Q: The target is an acyltransferase from Corynebacterium.

Target sequence: MSHFVEVKQLKDMSALELHEVYKLRVGIFVNEQNTAYEEVDEIDALETTRHILIWNSPEKKEILGNIRVYEDEVEGKDVMRLGRVCVTEAERGTGLSKEMMQYTINWADETYPDKDLVLDARTPLVGWYEKFGFRQIAPEYPFADITLTPMMKLH

Starting nanobody sequence: QVQLVESGGGLVQAGGSLRLSCAASESLSSYDRYGWFRQAPGPEREFVATILSTADVTYYRNSVKGRFTISRDNAKNTVYLQMNNMKPEDTAVYYCAATGSPHPQSPSLFGYWGQGTQVTVSS

The predicted pose of the binder on its target:
Amino acid sequence: MSHFVEVKQLKDMSALELHEVYKLRVGIFVNEQNTAYEEVDEIDALETTRHILIWNSPEKKEILGNIRVYEDEVEGKDVMRLGRVCVTEAERGTGLSKEMMQYTINWADETYPDKDLVLDARTPLVGWYEKFGFRQIAPEYPFADITLTPMMKLH
Amino acid sequence: QVQLVESGGGLVQAGGSLRLSCAASESLSSYDRYGWFRQAPGPEREFVATILSTADVTYYRNSVKGRFTISRDNAKNTVYLQMNNMKPEDTAVYYCAATGSPHPQSPSLFGYWGQGTQVTVSS
């Protein structure tokens, strides 16, 4: 990966770093995808939450991609939940999304070796997540005018 | 901020049934997910069941599957937990909770809680 990667809690971001992160996420999930749910939520600020951030350089002038990872449960079992998976429009089709997801999986496996990974994928993207070893674990369901499919990757 | 008030707790014999109610002070659609959690003597609340406010998407703790059913009535702003074939290990304070996120099941990810209702299952 030729880009600069960081893993940070929200409280450890500078104001300008946070501005870049929320500009990316709001631009994609609210503006482009028109997803009708609370984009900036309390989960961002939890102590267990980590933001995997892909920057253009160590100077961090432009964010290129983002994943959020936090502790959750599925049916009473501890897991790590991924969400807010996105890259800038300019980086689509470049392989950055794949590199970012693989980095995140490797990081989570090293940091939380006893926890499976979970996410609720937008249903059209299920095939993409399957390439990383995620499998569907529950029926798809409607939420906020989109359809979501719960998926898990066993550690 | 929403107020959640549980009712329907009490004493029941093993094998018996109880129905818990959780009355919300706002429309259920104000939050994405509601849940029941319980705390026996000890430090932690444990997940029992959750339901989405806008769809019948439910999750259950494995030890209660087939015995407990979570449901909701949006017209009454109420969430229910039907508990059948109860066992002494179900004895706990039961809490209703809500969160503004559609995914979580961990009690640490719920921000709004009721005061709890005691359920006691005698042998």
């Amino acid at each position: 990966m030729s880009h600069f990667v960081e893993v940070k809690q929200l409280k450890d971001m500078s104001a300008l770093e946070l501005h870049e992160v929320y500009k990316l996420r709001v631009g994609i999930f609210v503006n482009e995808q028109n997803t009708a749910y609370e984009e900036v939520d309390e989960i961002d600020a939890l102590e267990t939450t980590r933001h995997i951030l892909i920057w253009n350089s160590p100077e961090k002038k432009e964010i290129l991609g983002n994943i959020r990872v936090y502790e959750d449960e599925v049916e009473g079992k501890d897991v790590m939940r991924l969400g807010r998976v996105c890259v800038t429009e300019a980086e689509r089709g470049t392989g950055l999304s794949k590199e970012m997801m693989q980095y995140t999986i490797n990081w989570a496996d090293e940091t939380y070796p006893d926890k499976d990974l979970v996410l609720d994928a937008r249903t059209p993207l299920v095939g993409w997540y399957e390439k990383f070893g995620f499998r569907q674990i529950a029926p798809e369901y409607p939420f906020a005018d989109i359809t979501l499919t719960p998926m898990m990757k066993l550690h | 901020q929403v107020q959640l008030v549980e009712s329907g707790g009490g004493l029941v014999q093993a094998g018996g049934s109880l129905r818990l109610s959780c009355a919300a002070s706002e429309s259920l659609s104000s939050y994405d997910r509601y849940g029941w959690f319980r705390q026996a003597p000890g430090p932690e609340r444990e997940f029992v069941a959750t339901i989405l406010s806008t769809a019948d998407v439910t999750y259950y703790r494995n030890s209660v599957k087939g015995r407990f059913t979570i449901s909701r009535d949006n017209a009454k702003n109420t969430v229910y937990l039907q508990m059948n074939n109860m066992k002494p290990e179900d004895t706990a304070v039961y809490y209703c909770a809500a969160t503004g996120s559609p995914h979580p099941q961990s009690p640490s990810l719920f921000g709004y809680w009721g005061q709890g209702t005691q359920v006691t299952v005698s042998s």

A: Every structure and binding outcome here comes from prediction, with nothing measured.

Q: With each chain numbered sequentially, what does A55V in the binder's CDR2 do?

A: Its predicted effect is positive, and it is kept. Alanine only grazes target P142, while valine brushes both Y141 and P142, and binder L52 gains contact with target F143. The extra nonpolar bulk may help CDR2 settle against this hydrophobic strand.

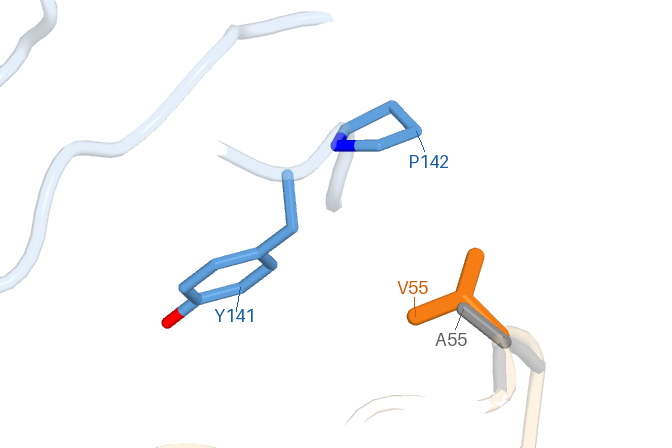
A55V beside target Y141 and P142, with the old side chain gray, the new one orange and target residues blue. Throughout, dashed lines are the polar contacts of just the one model drawn; the text counts only contacts that most of the models share.

Q: What about V57I, also in CDR2?

A: The predicted effect is strongly negative, so valine stays. Binder V57 rests against target Y141, and with isoleucine the nanobody has no reliable placement. The two differ by only one methylene group, which suggests a contact sensitive to shape.

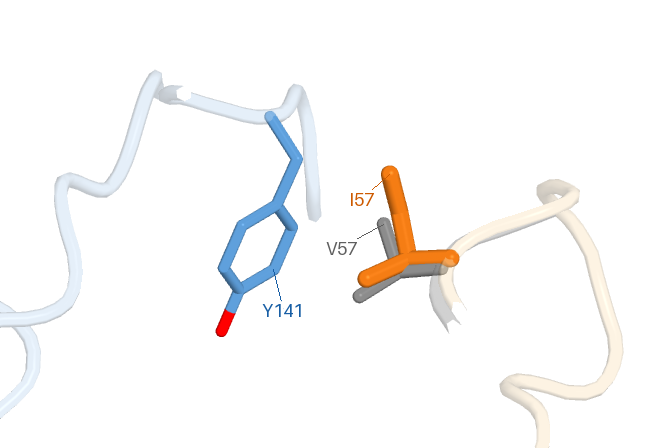
V57I with target Y141.

Q: How does G100R in CDR3 fare?

A: It has a large positive predicted effect and joins A55V in the best design so far. Glycine and arginine both only skim target E38, so the contacts do not explain the gain. A positive charge may suit these acidic surroundings, or replacing glycine may steady the loop.

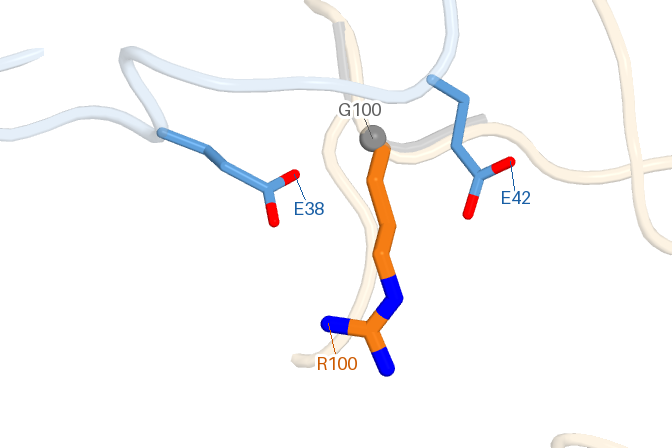
G100R with target E38 and E42.

Q: And L52Y in CDR2?

A: This candidate comes out strongly negative in the prediction. Leucine lies against target Y141 and F143, whereas tyrosine finds no lasting contact. The pose shifts, and binder D32, F47 and V57 lose their packing on target F143, E75 and Y141, respectively. The larger ring probably does not fit where leucine sits.

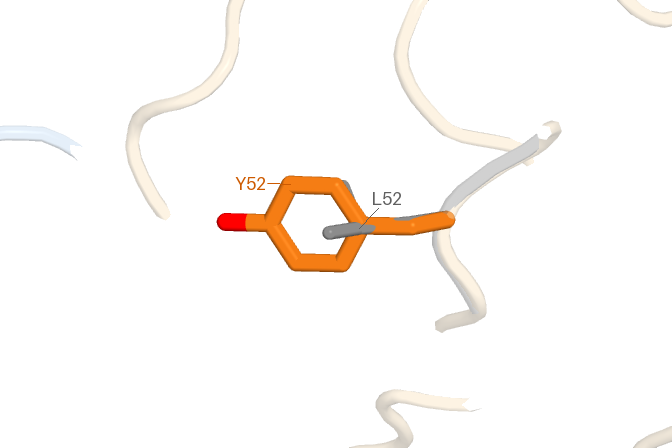
L52Y with the old binder laid onto the new pose and no target residue near enough to draw.

Q: What happens with D32Y in CDR1 plus R100L in CDR3?

A: Together they have a large negative predicted effect. Tyrosine keeps aspartate's contact with target F143, adds Y37 and E38, and hydrogen bonds to the E38 backbone. Leucine, like arginine, only grazes E38. Meanwhile binder Y59 loses target E75, and binder Q105 loses target V74. Added local contacts do not ensure a better design, though neither mutation can be blamed separately.

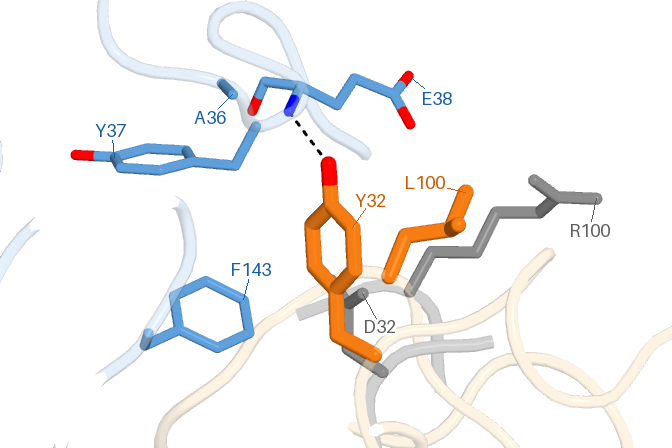
D32Y and R100L with target A36, Y37, E38 and F143.

Q: What does S106N do in CDR3?

A: The effect is predicted to be strongly negative. Serine sits against target D72 and E73, with a hydrogen bond from its backbone to D72. The asparagine candidate cannot be placed with confidence, perhaps because this close approach leaves little room for a larger side chain.

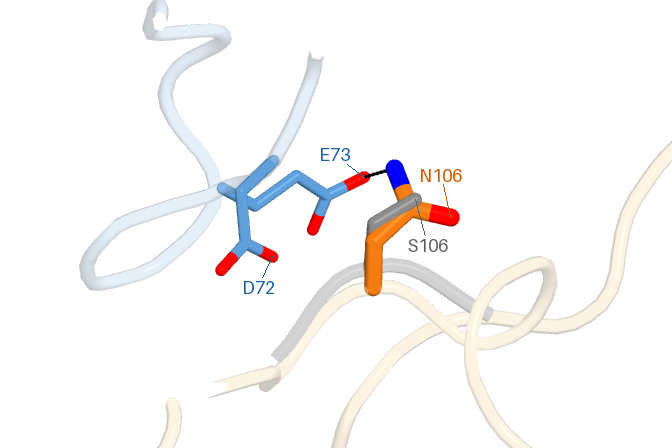
S106N with target D72 and E73.

Q: How about H103S in the same loop?

A: The predicted effect is about neutral, and H103 stays. Histidine contacts target R81 and D120 and hydrogen bonds to D120. Serine keeps that bond and the R81 contact, although packing on D120 goes, as does that of binder L52 on target F143. The polar interaction may matter more here than the ring.

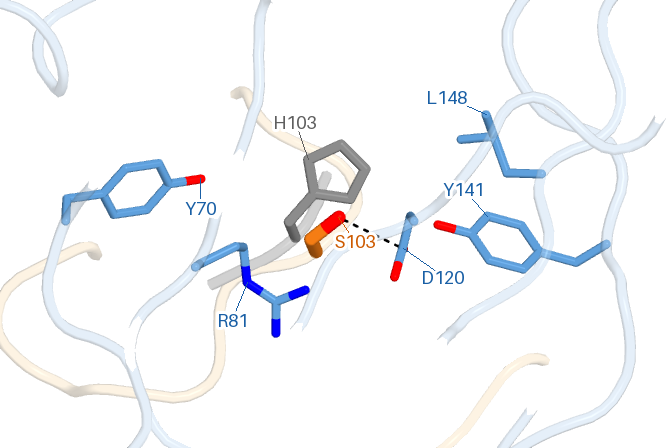
H103S among target Y70, R81, D120, Y141 and L148.

Q: What if L52Y in CDR2 comes with Q105K in CDR3?

A: The pair's predicted effect is strongly negative. No dependable pose emerges. Beforehand, binder L52 meets target Y141 and F143, while binder Q105 lies along target E73 and V74 and forms hydrogen bonds with D72 and E75. L52Y is already damaging alone, so this says little about lysine.

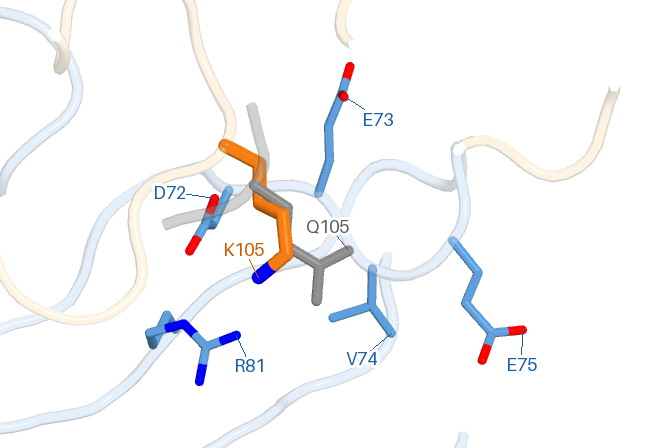
Q105K with target D72, E73, V74, E75 and R81.

Q: And V57W in CDR2 with L109H in CDR3?

A: A large negative effect is predicted. Binder V57 normally touches target Y141, and binder L109 touches target Y70 and D72, but this candidate has no convincing placement. Tryptophan's bulk or histidine's polarity could be responsible, and their contributions cannot be separated.

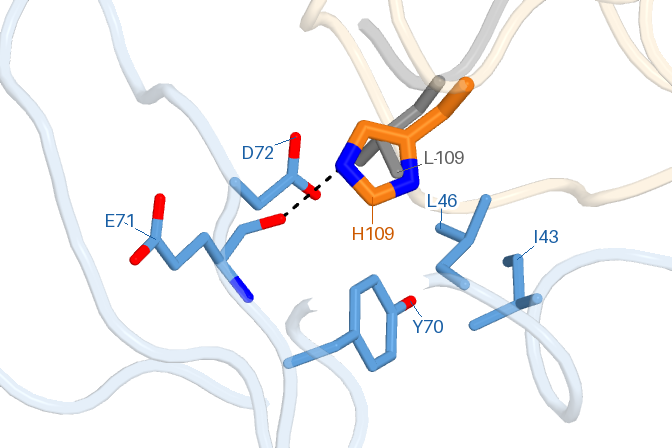
L109H with target I43, L46, Y70, E71 and D72.

Q: What comes of pairing D32S in CDR1 with V57I in CDR2?

A: The prediction is strongly negative. The original residues lean on target F143 and Y141, respectively, and the mutated binder's position is uncertain. V57I does the same by itself, leaving the effect of serine unknown.

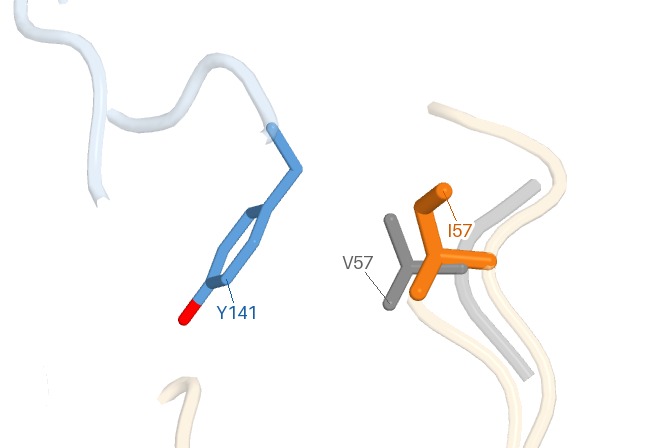
V57I beside target Y141.

Q: How do R100H and P107L, both in CDR3, turn out?

A: Their predicted effect is negative. Position 100 trades a glancing contact with target E38 for packing on E42. Where proline skims target E73, leucine presses against it and makes a hydrogen bond between backbones.

The pose shifts, bringing binder V57 to target P142 and binder P104 to target Y141, and binder S106 gains a hydrogen bond to target D72. However, target E75 loses its packing with binder F47 and Y59 and its salt bridge with binder K65. Those losses may outweigh the gains.

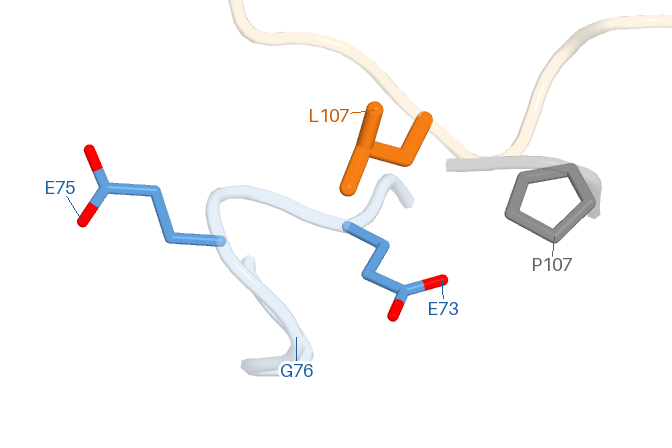
P107L with target E73, E75 and G76, the old binder laid onto the new pose.

Q: What about S101D in CDR3?

A: It has a strongly negative predicted effect. Serine lightly touches target D41 and I43, and aspartate leaves the binder without a trustworthy pose. Charge repulsion is a plausible cause, since target E38, D41 and E42 make this area acidic.

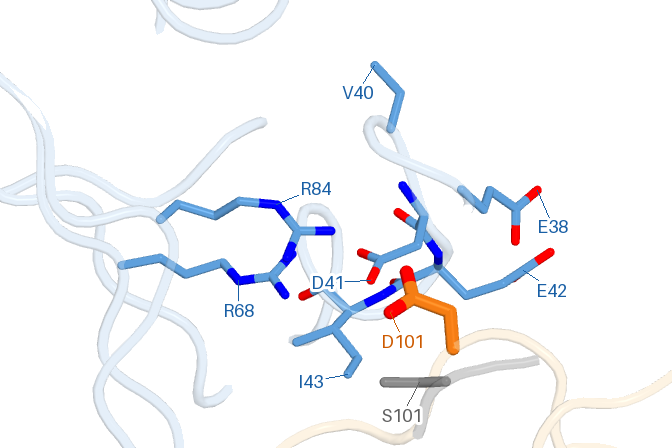
S101D laid onto the earlier design's pose, with target residues including E38, D41, E42 and I43.

Q: What does V57P do in CDR2?

A: The predicted effect is large and negative. Proline still contacts target Y141, as valine does, but binder Y59 comes away from target E75. Taken with V57I, this suggests that valine's particular shape helps seat the surrounding part of CDR2.

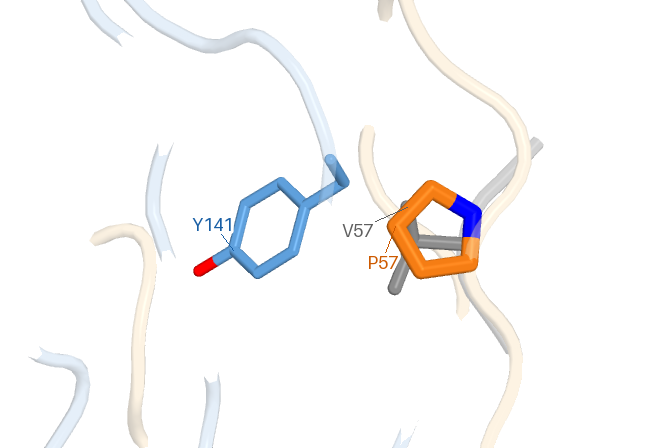
V57P with target Y141.

Q: And V57R with Y59L, both in CDR2?

A: This combination is predicted to be strongly negative. It replaces the valine against target Y141 and the tyrosine against target E75, and no clear pose results. Since both single mutations at binder V57 fare badly, the loss cannot be pinned on Y59L.

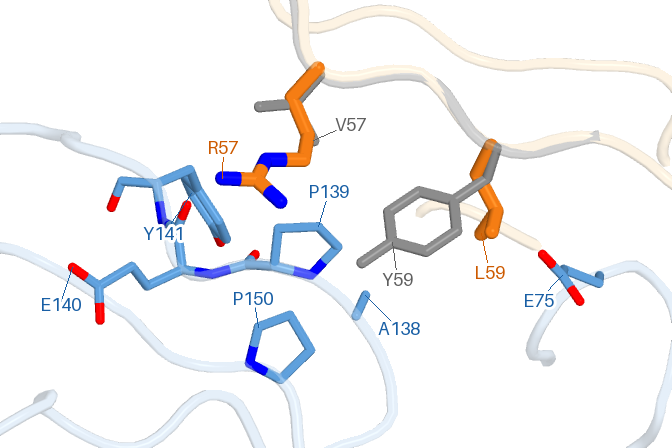
Y59L and V57R laid onto the earlier design's pose, with target residues including E75, E140 and Y141.

Q: How does S106P in CDR3 fare?

A: Here the prediction shows a large negative effect. Serine's packing on target D72 and E73 and its backbone hydrogen bond give way to a different pose, with proline against target Y141 and P150. Proline restricts the backbone and, like asparagine, is bulkier than serine, so it may disrupt the same close fit.

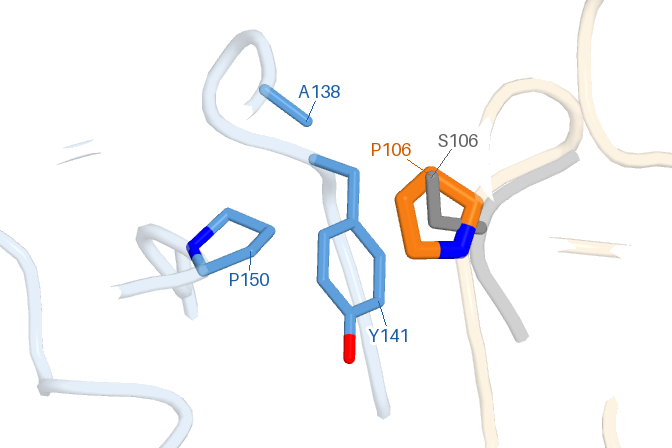
S106P with target A138, Y141 and P150, the old binder laid onto the new pose.

Q: What happens with T99I and S108R in CDR3?

A: The predicted effect is positive, and both enter the best design so far alongside A55V and G100R. Neither original residue has a stable target contact, nor does the new isoleucine. Arginine forms a salt bridge with target E73, and binder F47 gains contact with target G76. The charge pairing is a plausible explanation, but an indirect contribution from T99I remains possible.

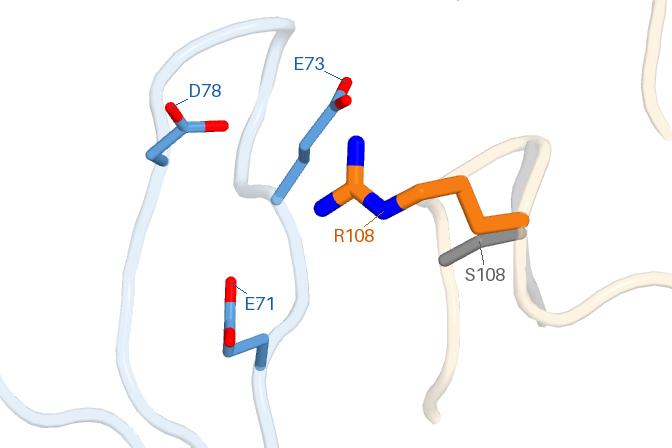
S108R with target E71, E73 and D78.

Q: What about P104A in CDR3?

A: Its effect is predicted to be negative. Proline brushes target I43, Y70 and D72, while alanine brushes only D72. Binder K65 gains packing on target E75, and binder R108 a salt bridge to target E71. However, binder F47, Y59 and P102 lose target G76, E75 and Y37, respectively. Proline's rigidity may help hold the loop in a useful shape.

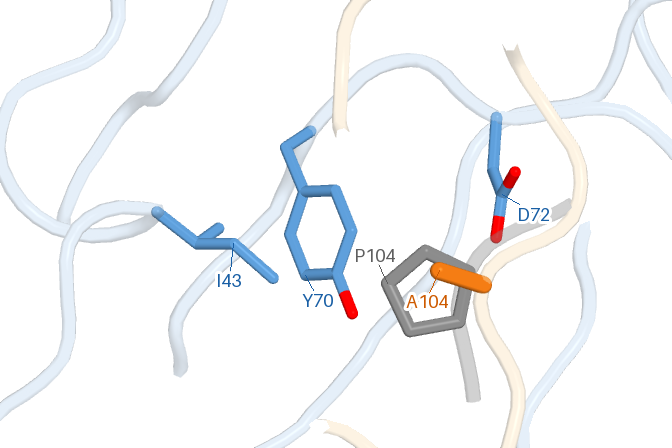
P104A with target I43, Y70 and D72.

Q: And Q105R in the same loop?

A: A strongly negative effect is predicted. Arginine keeps the backbone hydrogen bond to target D72 but gives up glutamine's packing on target E73 and V74 and its bond to the E75 backbone. It instead forms a salt bridge with target D120, close to the like charge of target R81.

Binder R100 gains a salt bridge to target E38, but binder F47, Y59 and H103 lose packing on target G76, E75 and R81, respectively. New salt bridges apparently cannot make up for glutamine's fit.

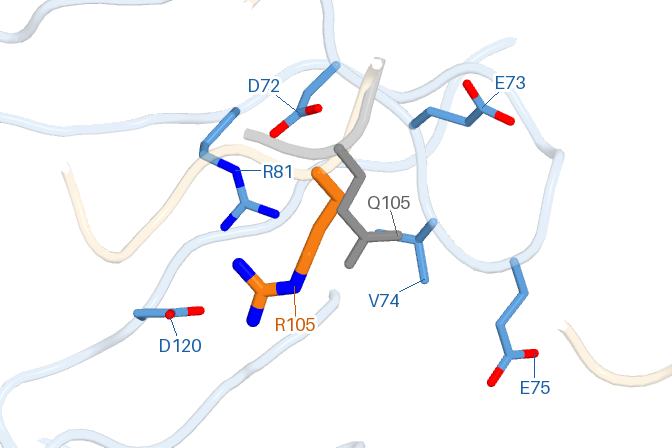
Q105R with target D72, E73, V74, E75, R81 and D120.

Q: Which design is best overall?

A: It is the one carrying A55V, T99I, G100R and S108R. Their combined predicted effect relative to the start is strongly positive, and the interface is modelled with confidence.

Final sequence: QVQLVESGGGLVQAGGSLRLSCAASESLSSYDRYGWFRQAPGPEREFVATILSTVDVTYYRNSVKGRFTISRDNAKNTVYLQMNNMKPEDTAVYYCAAIRSPHPQSPRLFGYWGQGTQVTVSS

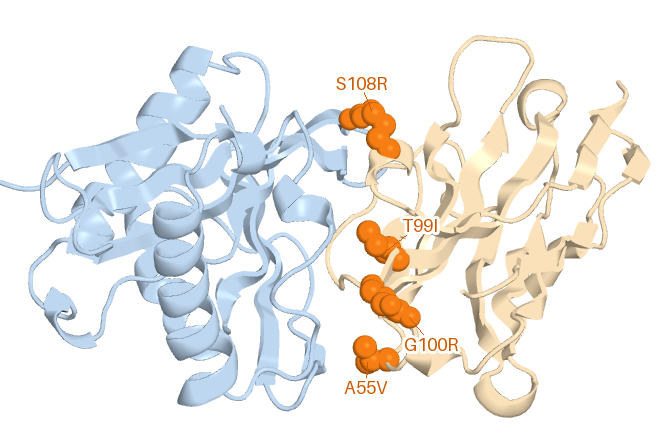
The whole final complex, with the target pale blue, the binder pale orange and side chains that differ from the start as orange spheres.

Q: What does this target want from a binder?

A: The predictions favor a close fit to two patches. Along the target's stretch from Y70 to G76, the binder's CDR3 supplies a hydrogen-bonding glutamine at 105, a small serine at 106, a positive arginine at 108 and a nonpolar leucine at 109, while binder F47, Y59 and K65 gather around target E75. At target Y141 and F143, modest hydrophobic side chains are favored: leucine at binder position 52 and valines at 55 and 57, with binder D32 and P102 also meeting F143.

Elsewhere in the binder, the predictions favor arginine at 100, proline at 104 and a side chain at 103 that can hydrogen bond to target D120. They argue against tyrosine at 52, reshaping V57 or S106, a negative charge at 101, and new contacts that come at the cost of those around target E75.